# Reading a minibinder interface on arsenite methyltransferase

The starting design is a 73-residue minibinder that sits against an arsenite methyltransferase from the Patescibacteria group. Its second helix runs through the middle of the interface, its first helix meets a largely hydrophobic patch, and two strands with their connecting loop cover a more polar edge.

Target sequence, possibly a single domain of the enzyme: MFGLKENDIVADLGAGTGFYSIPAGALVPRGKIYAVELQKDFLATIKSKVKEAHLGNVEVIWGNVEKIGGTKIGDSVADAVISSNILFQVEDKENFILEIKRILKPKGRVLLVDWSLSSIMGATAVIPKNKAREMFEKKGFIVEREINAGDHHYGMILIKS

Starting binder sequence: MTLEQIKKFVDELLKEYPDSPFELEDIISQLVSRDNAKSLTEEERKELLEKFNITFSKSDGFWSALYKPKPKQ

Structure prediction before any mutation:
Amino acid sequence: MFGLKENDIVADLGAGTGFYSIPAGALVPRGKIYAVELQKDFLATIKSKVKEAHLGNVEVIWGNVEKIGGTKIGDSVADAVISSNILFQVEDKENFILEIKRILKPKGRVLLVDWSLSSIMGATAVIPKNKAREMFEKKGFIVEREINAGDHHYGMILIKS
Amino acid sequence: MTLEQIKKFVDELLKEYPDSPFELEDIISQLVSRDNAKSLTEEERKELLEKFNITFSKSDGFWSALYKPKPKQ
Repeated sequence: MFGLKENDIVADLGAGTGFYSIPAGALVPRGKIYAVELQKDFLATIKSKVKEAHLGNVEVIWGNVEKIGGTKIGDSVADAVISSNILFQVEDKENFILEIKRILKPKGRVLLVDWSLSSIMGATAVIPKNKAREMFEKKGFIVEREINAGDHHYGMILIKS
Repeated sequence: MTLEQIKKFVDELLKEYPDSPFELEDIISQLVSRDNAKSLTEEERKELLEKFNITFSKSDGFWSALYKPKPKQ
């Protein structure tokens, strides 16, 4: 699995309704989760779930993951970044990956989960696994391993080298 | 995605993940937000609300969609 340590700092970029942020917050009780989202209704949903779960270590950030500095997270702060179902949607994928690289510590990890070609979203709506891998490798990431993300998604763990 | 593609995909997800409402909420909400929400007509959005309990709103030029799983009967 992703292998979070209890004191890890994790950024969930495009956090959605908090599917990853909330469980991750429980897994890093001495660490911190930055849940970054641009859509205000999603931010409100995450905030509500954080309050309901009594999580003191999840910070909800209104940010733009496609702009350098847009996450409002400092350089080399995060031990891990979660990119779930966001890569296919961003217009400036290069800036998105560069922003991930900027906020990650050296040897920091990325959990990348996105829609596979086998999903019914159609080939033009997805970023194929191999293309996603190439985009990250071009920016200096190394694929550590692929993971099972279900029938409609691919997953991989990448390392900032 | 067209309305019919969205309906087919949501139906498939509901059948494949019947006991994963938290994951379904996230997947469906993110899927139908932004460009997919923007491309739908008002009538099509109303159909998705009625059939799947997906609500739509627009804020700061961005469309959001929220899928709320219905309680299991």

Helix 2 lies along target G16, T17, F19 and F42, helix 1 faces target W115, I120 and H152, and the strand region reaches target L38 through D41. Residues belong to the binder unless marked as the target's.

All structures and effects on binding described here are computed, and none has been checked by experiment. Each step is compared with the reference, the best design up to that point.

## Step 1: F22H+E25K

What happens when helix 2 receives F22H+E25K?

The variant ranks far lower than the starting design, which remains the reference. There, F22 rests against target F19, while E25 touches target T17 and forms a salt bridge with target K49. The variant cannot be placed reliably, so its contacts are unknown. A lysine facing target K49 would plausibly be repelled, although this pair does not separate the two substitutions.

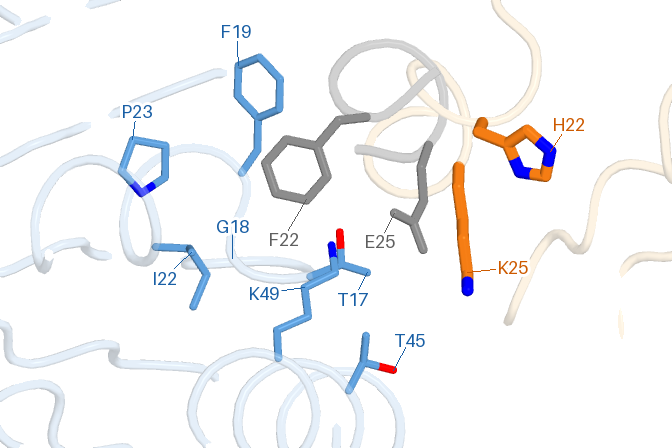
F22H+E25K near target T17, F19 and K49, with old side chains in gray, new ones in orange and target residues in blue. Here and below, any dashes link polar atoms that lie close in one sampled model; a bond that most other predictions lack is treated as absent in the text.

## Step 2: Q30N

Does shortening an amide side chain in helix 2 with Q30N matter?

The ranking is essentially unchanged, and the reference keeps Q30. Asparagine retains the backbone hydrogen bond to target Q89 but gives up glutamine's packing against target G16 and F42. That packing apparently contributes little in this design.

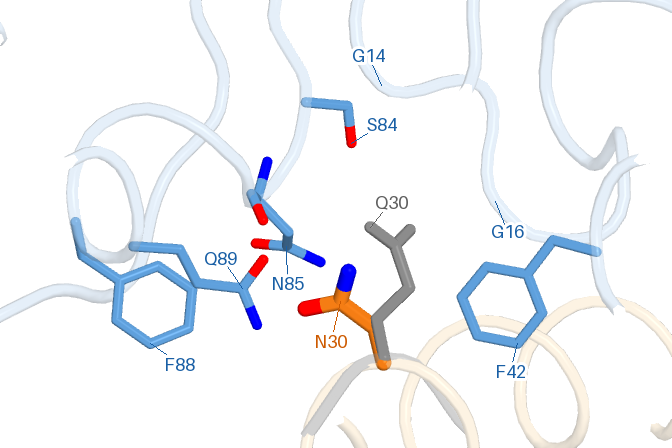
Q30N among target G16, F42 and Q89.

## Step 3: F9H+I27V

How does the design fare with F9H in helix 1 and I27V in helix 2?

It is inferior by the score, so neither is kept. F9 nestles against target W115, I120 and H152, whereas H9 holds only target I120, adding a hydrogen bond to its backbone. V27 still meets target W115, as I27 does. Elsewhere, L13 reaches target I120 and Q30 loses its bond to target Q89. Poorer hydrophobic coverage is a likely cause, and either substitution could contribute.

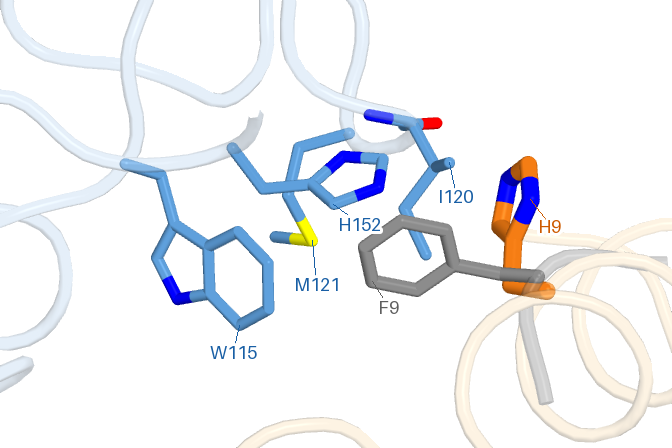
F9H beside target W115, I120, M121 and H152.

## Step 4: E23A+R34A

What follows from trimming two charged side chains with E23A+R34A?

This pair ranks lower and is dropped. In helix 2, A23 preserves the contact of E23 with target F19. In the following loop, R34 only grazes the target, near E66 and Q89 among others, and A34 has no lasting contact. Three other interactions disappear: Q30 with target Q89, F62 with target L38, and S64 with target D41. The cost may therefore come from a shift in how the binder sits.

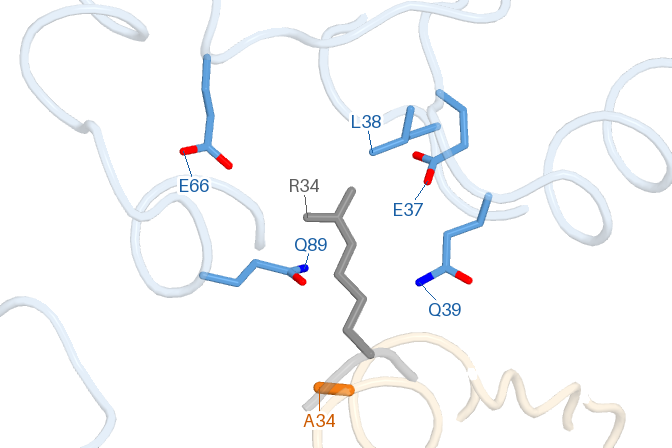
R34A near target Q39, E66 and Q89.

## Step 5: E25S+S64L

Where does E25S in helix 2, combined with S64L in strand 2, leave the design?

It ranks far below the reference, which stands. No dependable bound arrangement emerges. Serine cannot reproduce the salt bridge from E25 to target K49, and a leucine side chain cannot hydrogen-bond to target Q39 as S64 can. Either loss might explain the result.

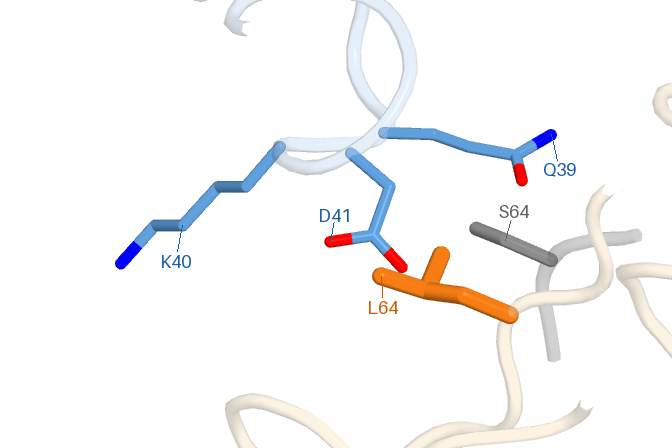
S64L next to target Q39, K40 and D41.

## Step 6: F22D+D26Y

What is the effect of F22D+D26Y, which relocates an aromatic ring and an acid within helix 2?

The pair is predicted to stabilize the complex, and both substitutions enter the reference. D22 touches target F19, as F22 does. D26 hydrogen-bonds to target T17, while Y26 instead bonds to target S84, including its backbone, and packs against target G16, F19 and Y20.

Nearby, Q30 gains a bond to the backbone of target G14 and R34 forms a salt bridge with target E66, though Q30 and S64 lose some earlier contacts. Tyrosine's broad ring and polar tip seem well suited to this site, but its effect is not isolated from that of F22D.

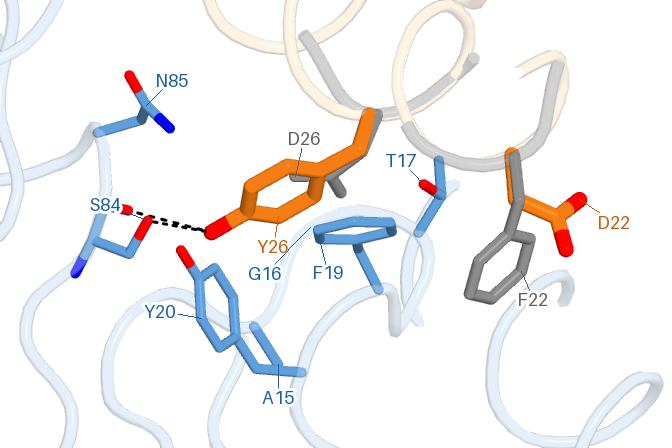
F22D+D26Y with target G16, T17, F19, Y20 and S84.

## Step 7: E25L+Y26Q

How do the neighboring helix 2 substitutions E25L+Y26Q compare with the reference?

They are far inferior by the score and are discarded. The binder's placement becomes uncertain. Leucine removes the charge that pairs with target K49, and glutamine lacks the ring that lies against target F19 and Y20, so both are reasonable suspects.

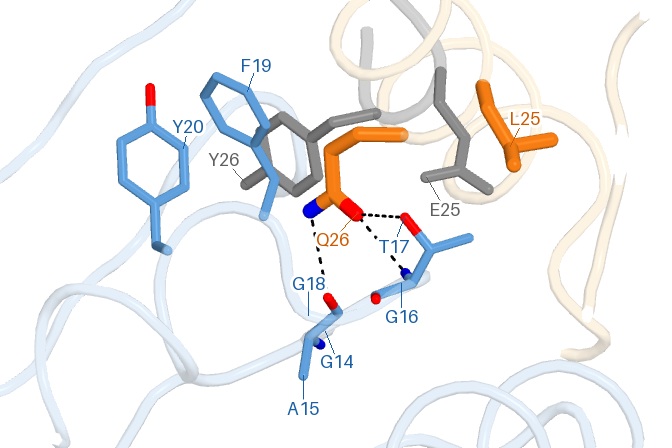
E25L+Y26Q along target G14 through Y20.

## Step 8: E25S

What does E25S do by itself?

It is predicted to destabilize the complex greatly, so E25 stays. The variant has no trustworthy docked position, but serine is short and uncharged, which suggests that the salt bridge to target K49, perhaps with the packing on target T17, is important. E25S could thus account for step 5, although that step uses an earlier reference and leaves S64L unresolved.

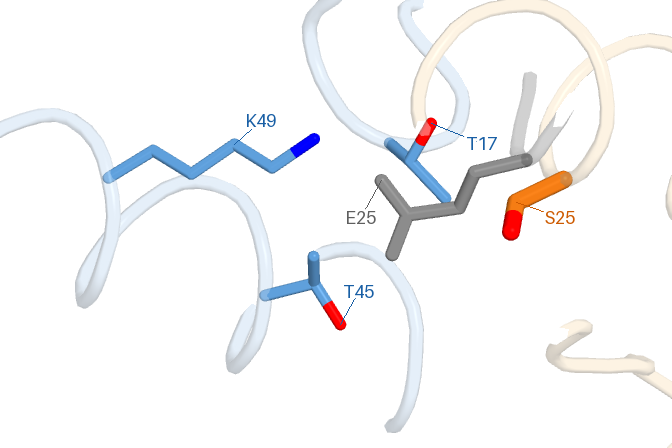
E25S laid onto the reference's pose, near target T17, T45 and K49.

## Step 9: Q30K+F62Y

What comes of pairing Q30K in helix 2 with F62Y in strand 2?

The variant ranks higher and becomes the reference. Q30 already hydrogen-bonds to the backbone of target G14. K30 keeps that bond, adds others to the backbones of target S84 and N85, and lies against target F42. Y62 simply retains the contact of F62 with target L38.

Backbone carbonyl oxygens are good partners for lysine's ammonium group. The contacts therefore point toward K30, though neither substitution is tested alone.

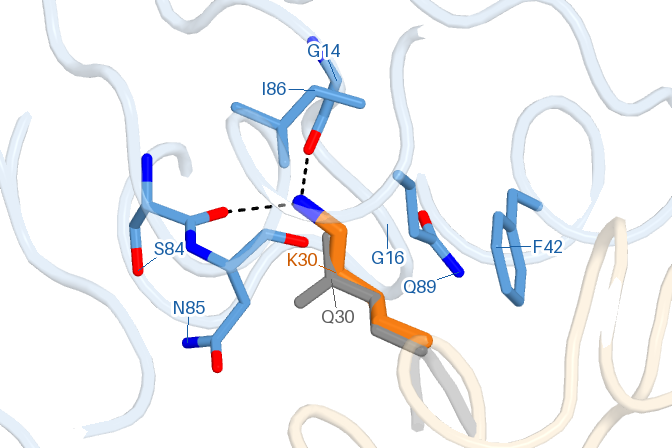
Q30K surrounded by target G14, F42, S84 and N85.

## Step 10: E23W+S64E

How does the complex respond to E23W in helix 2 and S64E in strand 2?

A large destabilization is predicted, and the reference is unchanged. E23 contacts target F19, while S64 in this reference touches target Q39 and hydrogen-bonds to target D41. With no reliable model of the bound variant, the causes are conjecture: tryptophan may be too bulky, or glutamate may be repelled by target D41.

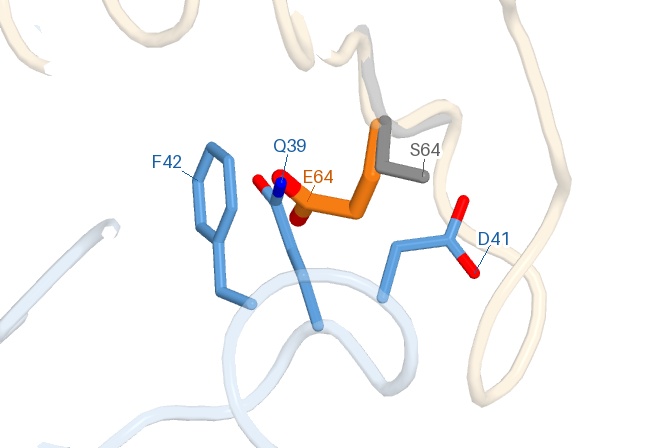
S64E superimposed on the reference's pose, beside target Q39, D41 and F42.

## Step 11: D60I

Does D60I, in the loop between the strands, alter the ranking?

The two designs come out about level, and D60 is retained. Its salt bridge with target K40 vanishes, and isoleucine finds no consistent partner, while K8 picks up a contact with target I120. Salt bridges evidently differ in value, and this one may be exposed enough for water to replace it cheaply.

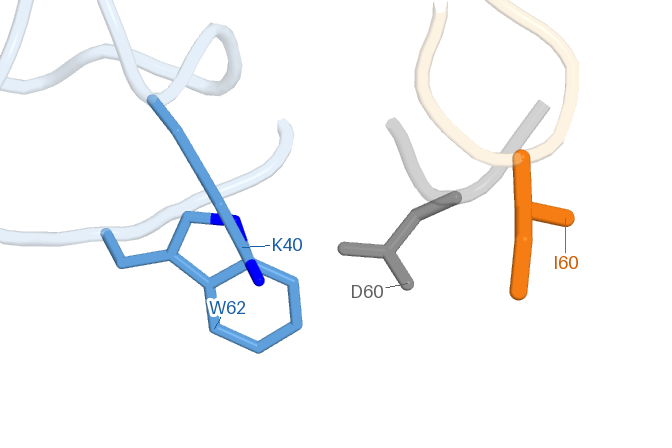
D60I near target K40 and W62.

## Step 12: S29R

What results when S29R puts a long, charged side chain in helix 2?

The design ranks far lower, so serine stays. S29 sits against target F42, and the arginine variant yields no convincing bound structure. There is probably too little room here, though the added charge could also matter.

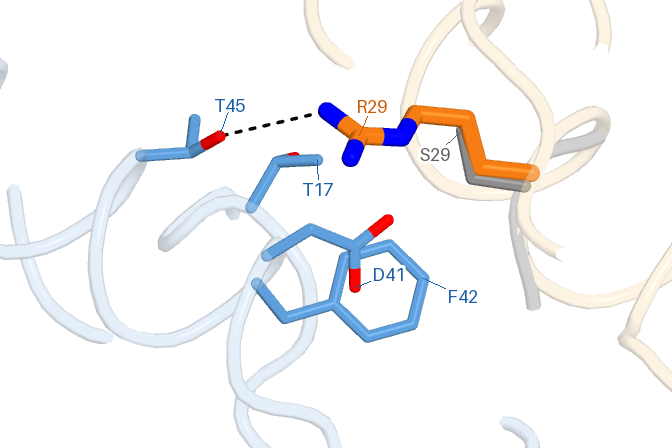
S29R among target T17, D41, F42 and T45.

## Step 13: S29Q+R34H

How does S29Q fare together with the loop substitution R34H?

The combination is far inferior by the score and is set aside. Q29 touches target G16 and T17 as well as target F42, but K30 loses its packing on target G16 and F42 and its bond to the backbone of target N85. H34 merely brushes target Q39, whereas R34 hydrogen-bonds to it, pairs with target E66 and rests on target Q89.

Crowding at position 29 would fit both this step and step 12, although the lost arginine contacts may share the blame.

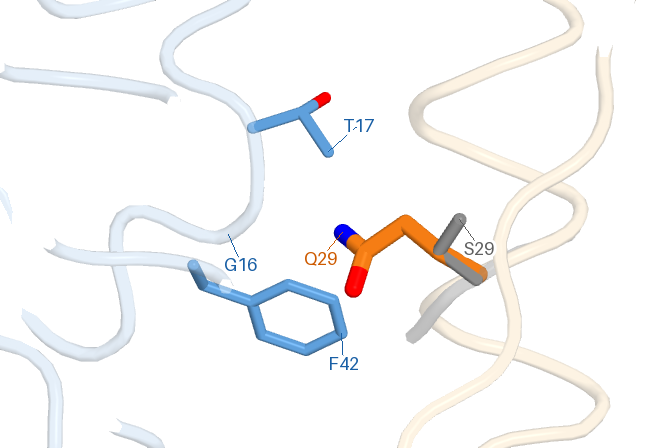
S29Q against target G16, T17 and F42.

## Step 14: E25S+S33Q

What happens when E25S is joined by S33Q, in the loop after helix 2?

The variant ranks far lower, and neither substitution is carried forward. Its position on the target is unresolved, so whether Q33 keeps the hydrogen bond of S33 to target Q39 is unknown. Given step 8, losing E25 is probably explanation enough.

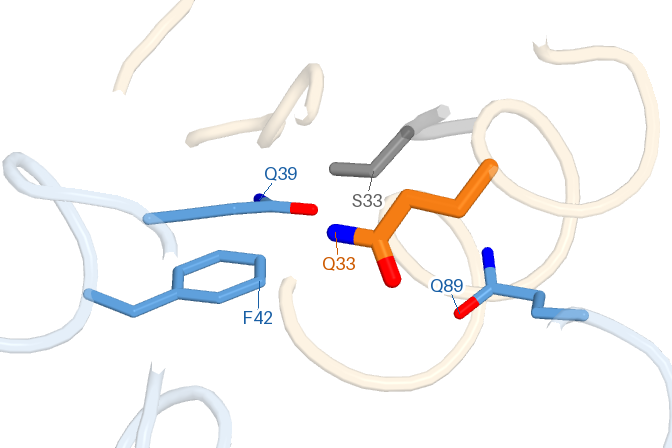
S33Q placed on the reference's pose, with target Q39, F42 and Q89.

## Step 15: F9I

What does exchanging a ring for a branched side chain, F9I, do in helix 1?

It is superior by the score, and I9 joins the reference. Isoleucine meets the same partners as phenylalanine: target W115, I120, M121 and H152. Around it, K8 now reaches target I120, L13 reaches target W115, and E16 trades its packing on target H152 for a bond to the backbone of target D151.

A smaller hydrophobic residue may let the helix settle more snugly. This also fits step 3, where the more polar histidine covers less of the patch.

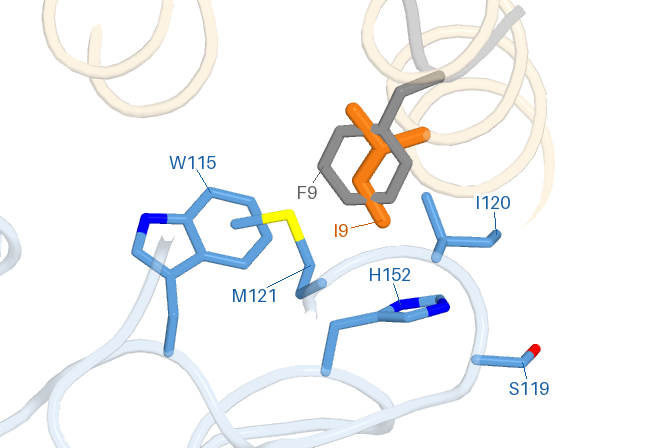
F9I facing target W115, I120, M121 and H152.

## Step 16: E12Y+S33Q

Where does E12Y in helix 1, together with S33Q, place the design?

It ranks lower, leaving the reference as it is. E12 touches target H152, and Y12 extends that contact to target L117 and I120. Q33 keeps the hydrogen bond to target Q39 and adds one to target Q89. However, M1, K8 and I9 lose their contacts with target M121, I120 and W115, respectively. The new interactions may come at the expense of helix 1's fit, but the pair does not show which substitution is responsible.

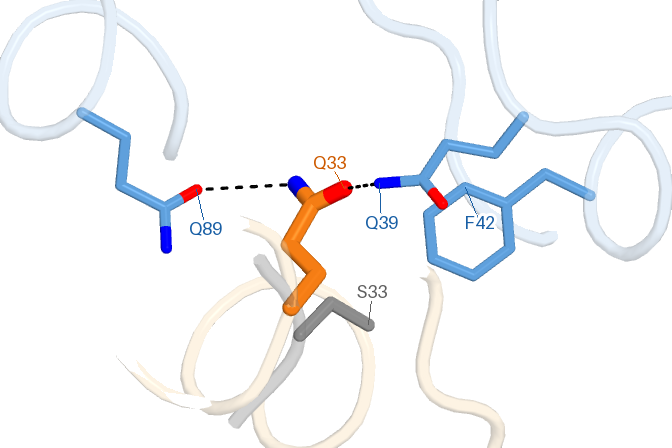
S33Q beside target Q39, F42 and Q89.

## The resulting design

The best design overall carries F9I+F22D+D26Y+Q30K+F62Y. It ranks far higher than the starting design, and its interface is predicted with confidence.

Its sequence is: MTLEQIKKIVDELLKEYPDSPDELEYIISKLVSRDNAKSLTEEERKELLEKFNITFSKSDGYWSALYKPKPKQ

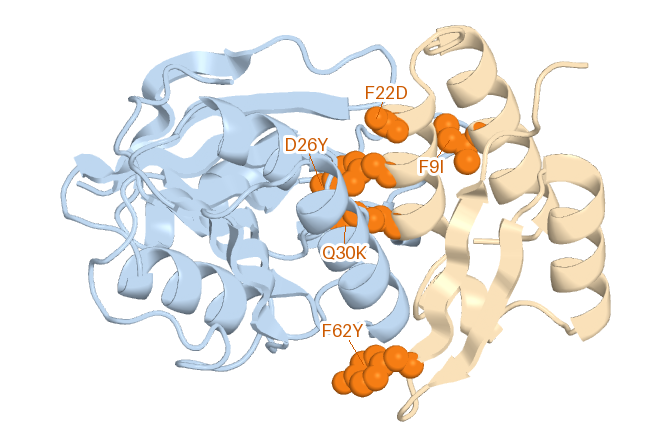
The whole final complex, with the target in pale blue, the binder in pale orange and side chains that differ from the start as orange spheres.

## What this target wants from a binder

The predictions favor an interface centered on helix 2. Position 25 calls for glutamate opposite target K49, and position 29 for a small residue such as serine against target F42. Single substitutions support both. Tyrosine at 26 spans target F19, Y20 and S84, and lysine at 30 reaches the backbone of target G14, S84 and N85. Their support comes from pairs, with D22 and Y62 respectively.

Around this center, the models favor aliphatic side chains on the patch at target W115, with isoleucine preferred to phenylalanine at 9, alongside L13, I27 and L31. Less direct evidence supports keeping R34 near target E66 and serines at 33 and 64 near target Q39. Position 60 appears able to lose its charge.

The predictions argue most strongly against removing the acid at 25 or enlarging position 29. They also caution against a polar residue at 9, leucine or glutamate at 64, and larger side chains whose new contacts displace those of their neighbors.